# Designing a nanobody against cytochrome c

The target is cytochrome c from *Aquitalea* sp. LB_tupeE.

Target sequence: MFFILNNAFASGYEANSSDRVSKLTHLVKEDCAACHGGLLKGGLGPALEKESLVMKSDDYLVKIILNGSPGTPMPPWSQFLTEDDAKWIVKWLRHH

Starting nanobody, numbered sequentially along the chain: DVQLVESGGGVVQPGGSLRLSCVASGYGVKIDSAGWYRQAPGKEREKVAHILYNGATYYADSAKGRFTISRDESKNTVYLQMNSLRPEDTAAYYCRAMNYSNLDEYWGQGTLVTVSS

All structures and binding outcomes here are computed predictions, not laboratory measurements.

## Contacts across the three CDR loops

The binder's Ser33, in CDR1, hydrogen-bonds to target Asp31. What does asparagine in place of Ser33 do?

Prediction: Computed binding goes down, and the starting design remains the current lead. The variant has no reliable docked position, perhaps because asparagine is too long for the space serine fills.

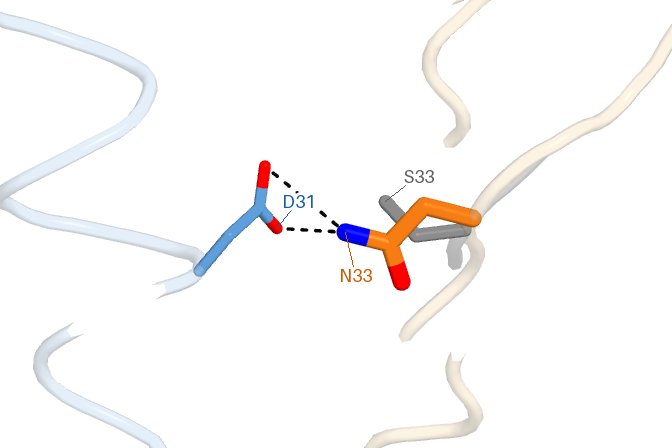
Asparagine (orange) in place of Ser33 (gray), with target Asp31 (blue). Dashes in these pictures mark polar contacts in a single prediction; only those that persist from model to model count as bonds in the text.

In CDR3, the backbone of Asn102 hydrogen-bonds to target Lys23. How does aspartate in place of Asn102 fare?

Prediction: Predicted binding is essentially unchanged, and the substitution is not kept. Aspartate makes the same backbone bond, which probably depends little on the side chain.

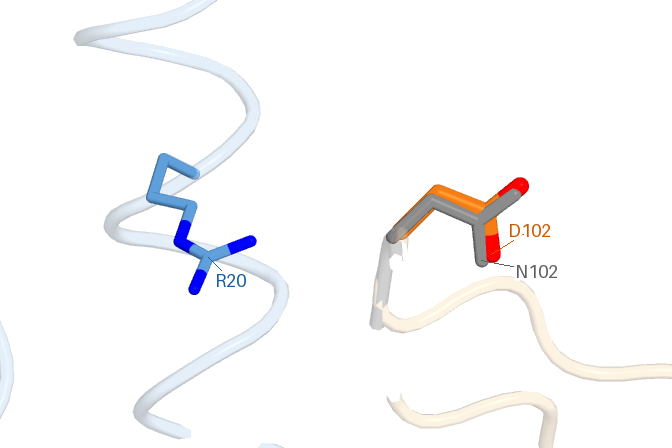
Aspartate in place of Asn102, with target Arg20.

Tyr58, in CDR2, rests against target Ala34. What follows from phenylalanine in place of Tyr58?

Prediction: The substitution is predicted to be harmless, but the current lead stays. The ring still meets Ala34, suggesting that the hydroxyl adds little.

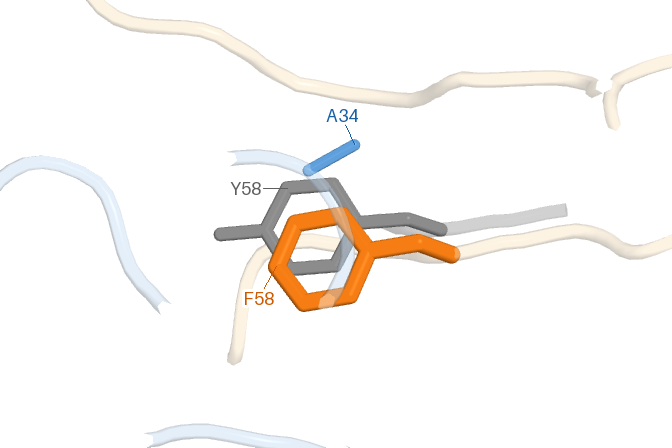
Phenylalanine in place of Tyr58, with target Ala34.

Tyr53, in CDR2, lies against target Pro75 and Phe80 and hydrogen-bonds to the backbone of Pro76. What about glycine in place of Tyr53, with serine in place of Asn102, the backbone partner of target Lys23?

Prediction: Computed binding holds about level, and neither substitution is adopted. Gly53 makes no lasting contact, and Ser102 only grazes target Arg20 and Lys23. The contacts do not explain why these losses cost so little.

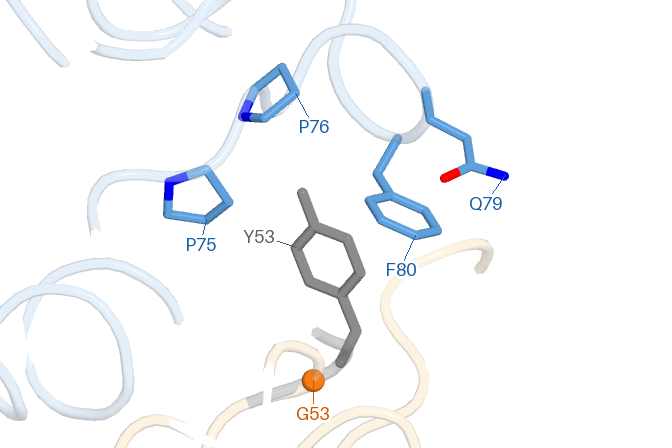
Glycine in place of Tyr53, with target Pro75, Pro76, Gln79 and Phe80.

Leu103, in CDR3, nestles against the target's helical Arg20, Lys23, Leu24 and Leu27. What happens with phenylalanine in place of Leu103, plus glutamate in place of Tyr53 beside target Pro75, Pro76 and Phe80?

Prediction: Predicted binding is greatly reduced, and no dependable arrangement emerges. A rigid ring may fit the helix poorly, or a charge may be unwelcome on the nonpolar loop; this variant cannot separate the two.

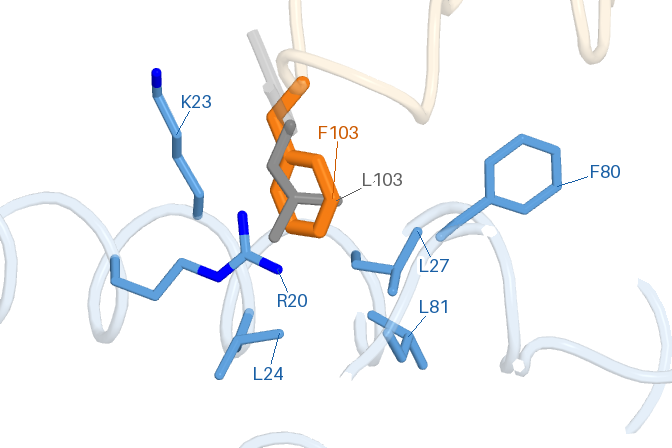
Phenylalanine in place of Leu103, with target residues including Arg20, Lys23, Leu24 and Leu27.

Back at the hydrogen bond to target Asp31, what is the effect of isoleucine in place of Ser33?

Prediction: It is predicted to destabilize the complex severely. The binder cannot be placed with confidence, plausibly because isoleucine brings branched bulk, and no hydroxyl, next to the target's carboxylate.

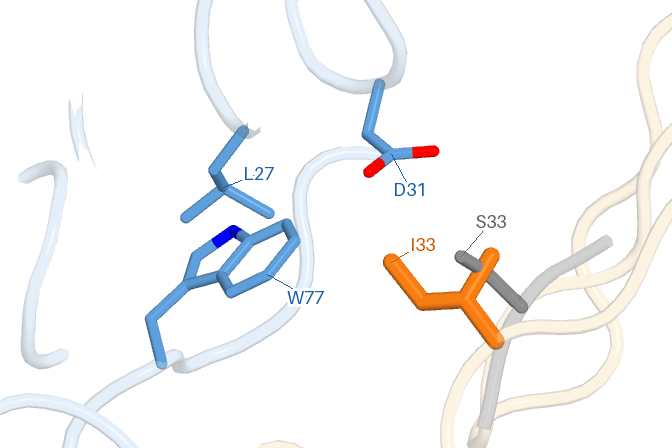
Isoleucine in place of Ser33, with target Leu27, Asp31 and Trp77.

The binder's Asn102 and Leu103 both meet the target helix around Lys23. How do threonine in place of Asn102 and histidine in place of Leu103 perform?

Prediction: The pair is predicted to be harmful and leaves the docking uncertain. Since position 102 has tolerated other residues, the likelier cause is polar histidine facing the target's leucines, though it is not tested alone.

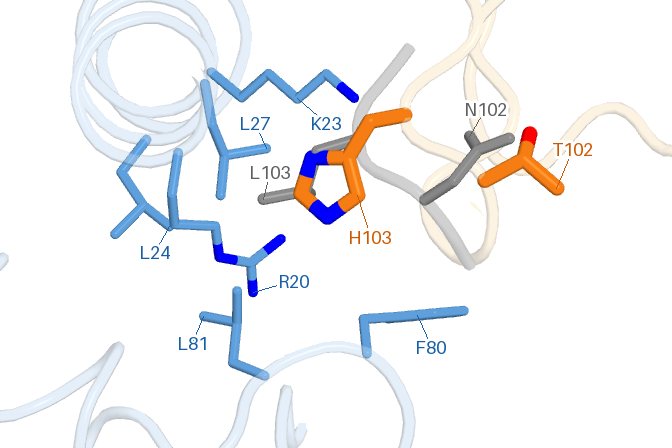
Histidine in place of Leu103 and threonine in place of Asn102, with target residues including Arg20, Lys23, Leu24 and Leu27.

## CDR2 at target Pro75 and Ala34

The binder's Asn54 touches target Pro75. Does leucine in place of Asn54 change anything?

Prediction: Computed binding stays about the same, so the starting design is still the current lead. Leucine also touches Pro75, and its greater hydrophobicity apparently adds little.

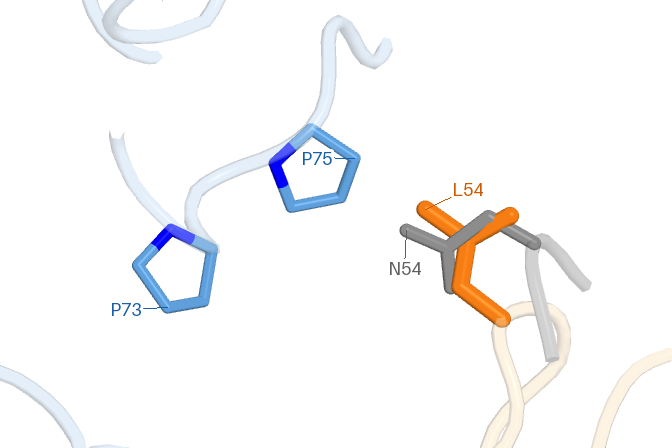
Leucine in place of Asn54, with target Pro73 and Pro75.

The binder's His50 sits against the target's helical Asp31 and Ala34. What does phenylalanine in place of His50 do?

Prediction: Predicted binding is greatly improved, and this variant becomes the current lead. Phe50 touches the same residues, but its neighbors gain contacts: binder Lys47 meets target Ala34, binder Leu52 meets target Trp77, and binder Asn54 hydrogen-bonds to the backbone of target Pro73. Binder Met98 eases away from target Leu27. The nonpolar ring may seat better on Ala34 and help the surrounding loop settle.

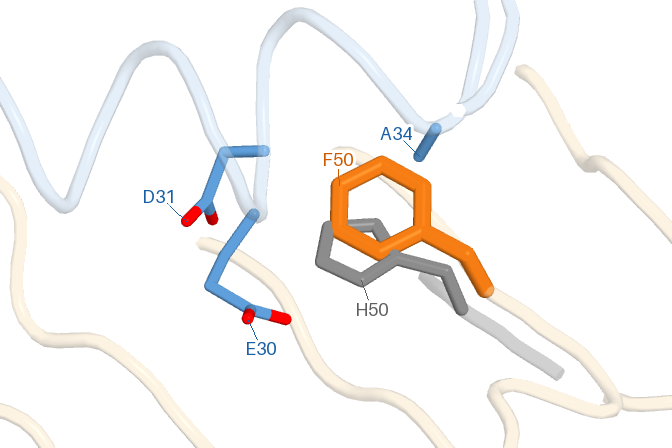
Phenylalanine in place of His50, with target Glu30, Asp31 and Ala34.

## Around target Glu30 and Asp31

In CDR3, Ser101 grazes target Phe80, while Glu105 touches and hydrogen-bonds to target His26. What comes of arginine in place of both Ser101 and Glu105?

Prediction: Predicted binding is about unchanged, and the pair is not kept. Arg101 lies against target Phe80, while Arg105 touches target His26 and forms salt bridges with Glu30 and Asp31. Binder Arg96 switches its salt bridge from target Asp31 to Glu30, and other contacts shift too, so gains and losses may cancel.

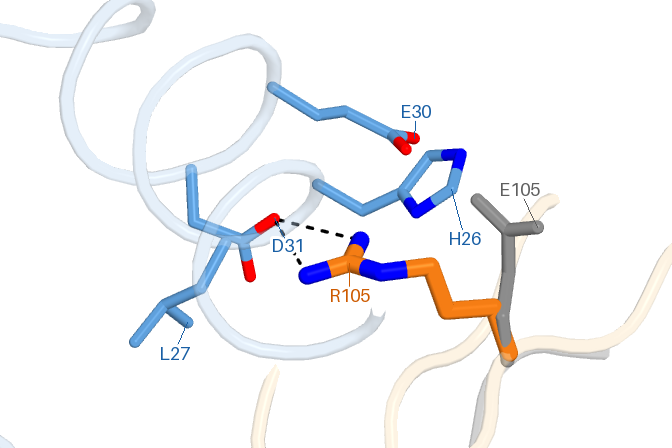
Arginine in place of Glu105, with target His26, Leu27, Glu30 and Asp31.

The current lead's Phe50 covers target Asp31 and Ala34. How does serine in place of Phe50 compare?

Prediction: Computed binding goes down sharply. Serine scarcely reaches target Ala34, binder Lys47 loses that same partner, and binder Leu52 and Asp32 lose target Pro75 and Phe80, respectively. The ring's bulk seems to support packing beyond its own site.

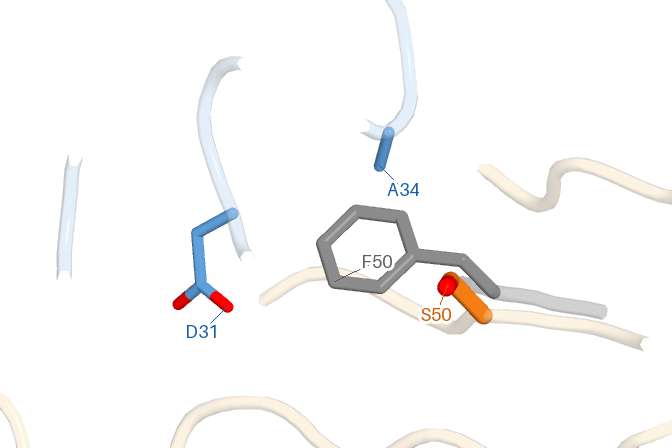
Serine in place of Phe50, with target Asp31 and Ala34.

Binder Ser33 bonds to target Asp31, and binder Leu103 lies along the target helix from Arg20 to Leu27. What about arginine in place of Ser33 with tyrosine in place of Leu103?

Prediction: Together they are predicted to be very harmful, and no trustworthy complex results. Although arginine could in principle pair with aspartate, both new side chains are larger, and either may crowd the interface.

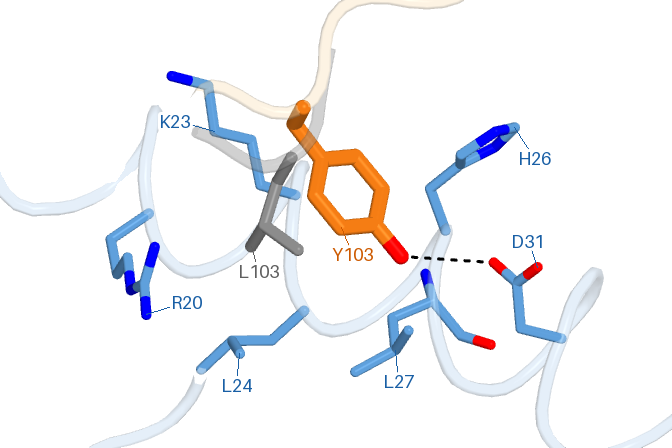
Tyrosine in place of Leu103, with target residues including Arg20, Lys23, Leu24 and Leu27.

Met98, in CDR3, now only brushes target Leu27 and Asp31. What is the effect of tyrosine in place of Met98?

Prediction: Predicted binding is reduced. Tyrosine does press against target Leu27, but binder Lys47 loses its contact with target Ala34. Accommodating the ring may nudge the binder out of position.

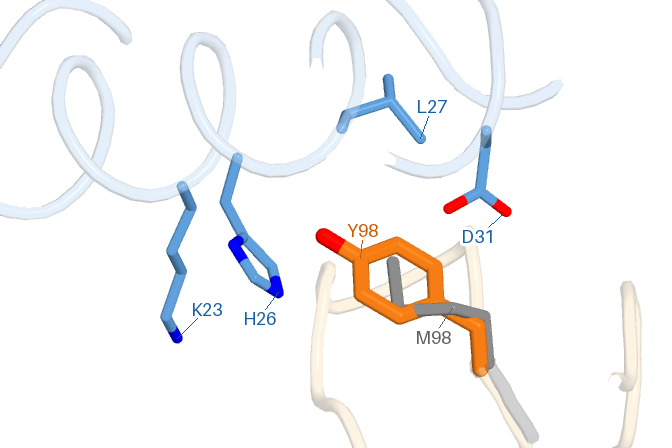
Tyrosine in place of Met98, with target Lys23, His26, Leu27 and Asp31.

## The target surface from Lys23 to Cys35

Binder Tyr58 touches target Ala34, and Asp104 in CDR3 forms a salt bridge with target Lys23. What follows from valine in place of Tyr58 and glutamate in place of Asp104?

Prediction: Computed binding goes up, and both substitutions join Phe50 in the current lead. Val58 contacts target Ala34, Cys35 and Leu44, whereas Glu104 loses the salt bridge and hardly meets Lys23. Compact valine may suit that nonpolar patch, but neither substitution is tested alone.

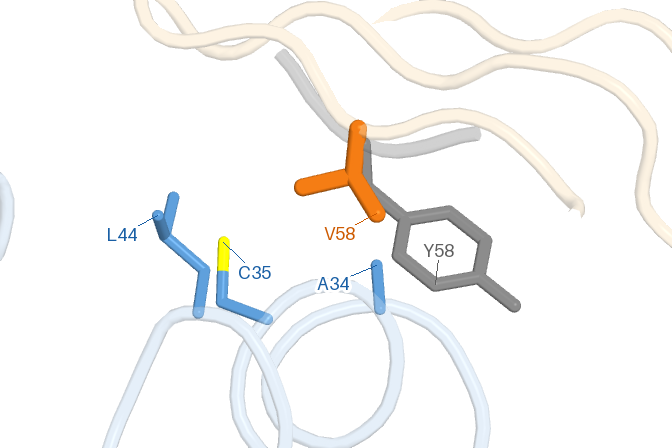
Valine in place of Tyr58, with target Ala34, Cys35 and Leu44.

Asp32, in CDR1, leans on target Phe80, and binder Phe50 on target Asp31 and Ala34. How do glycine in place of Asp32 and proline in place of Phe50 fare?

Prediction: They are predicted to destabilize the complex strongly. Gly32 has no stable contact, and Pro50 keeps only target Ala34. Binder Leu52 trades target Pro75 and Trp77 for Asp31, and binder Glu105 sits near the like-charged target Glu30. Losing the ring is a plausible cause, though either substitution could also disturb the backbone.

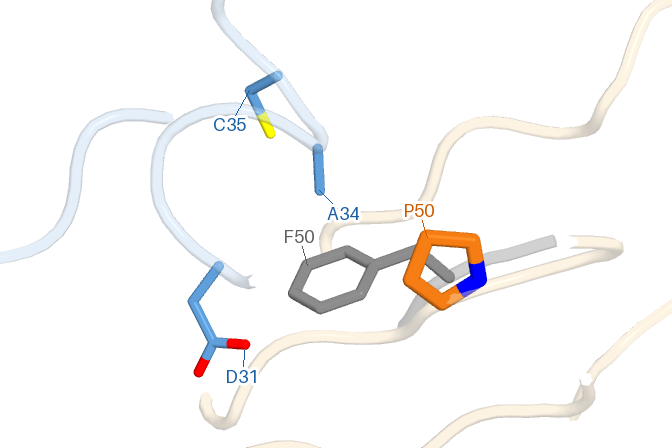
Proline in place of Phe50, with target Asp31, Ala34 and Cys35.

Binder Asn54 now touches target Pro75 and bonds to the backbone of Pro73. What happens with leucine in place of Asn54, plus histidine in place of Phe50 over target Asp31 and Ala34?

Prediction: Predicted binding is much reduced. His50 keeps only target Ala34, Leu54 keeps only target Pro75, and binder Leu52 loses target Pro75 and Trp77. The earlier single substitutions point to position 50, although the lost Asn54 hydrogen bond may now matter too.

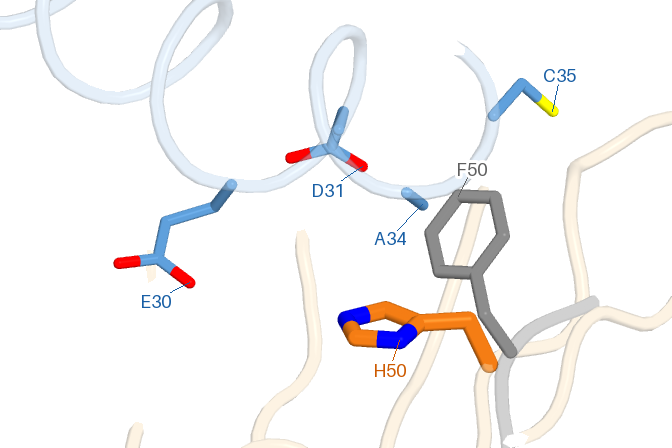
Histidine in place of Phe50, with target Glu30, Asp31, Ala34 and Cys35.

Binder Leu103 contacts target Arg20, Lys23, Leu24 and Leu27, and binder Glu105 hydrogen-bonds to target His26. What do glycine in place of Leu103 and leucine in place of Glu105 do?

Prediction: Computed binding goes down steeply, and the current lead stands. Gly103 merely skims target Lys23, as Leu105 does target His26. The lost packing, the lost hydrogen bond, or both probably loosen CDR3 from the helix.

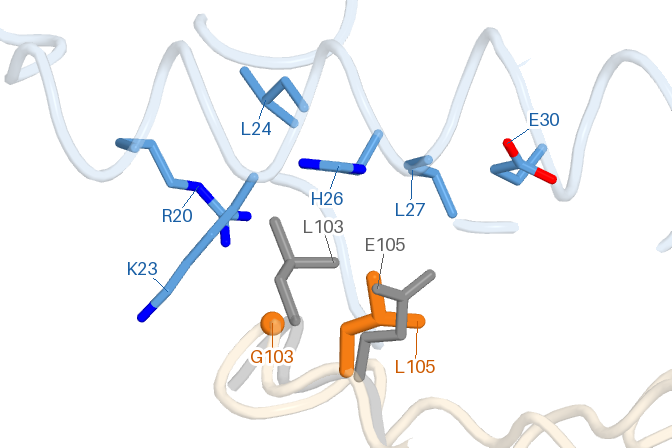
Glycine in place of Leu103 and leucine in place of Glu105, with target residues including Lys23, Leu24, His26 and Leu27.

## The whole interface

The best design carries phenylalanine in place of His50, valine in place of Tyr58 and glutamate in place of Asp104. Its predicted binding is greatly improved over the start, and its interface is modelled with moderate confidence.

Final sequence: DVQLVESGGGVVQPGGSLRLSCVASGYGVKIDSAGWYRQAPGKEREKVAFILYNGATVYADSAKGRFTISRDESKNTVYLQMNSLRPEDTAAYYCRAMNYSNLEEYWGQGTLVTVSS

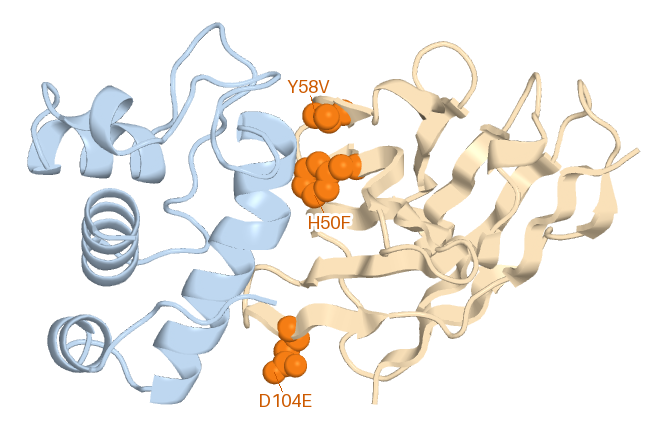
The final complex, with the target pale blue, the binder pale orange and the side chains that differ from the start as orange spheres.

The predictions most clearly favor a large nonpolar ring at binder position 50, over target Asp31 and Ala34. They also favor a small hydrogen-bonding serine at 33 and leucine at 103 against the target helix, although Leu103 is only ever replaced alongside another residue. Valine at 58, facing a nonpolar patch, is favored together with glutamate at 104. Binder Tyr37, Arg96 and Tyr100 make polar contacts with the target's acidic Glu30 or Asp31, but their importance is untested.

Binder positions 54 and 102 appear tolerant in the starting design, and paired arginines at 101 and 105 bring no computed gain. The predictions argue against larger residues at 33, small or polar ones at 50, tyrosine at 98 and, less certainly, aromatic rings or glycine at 103.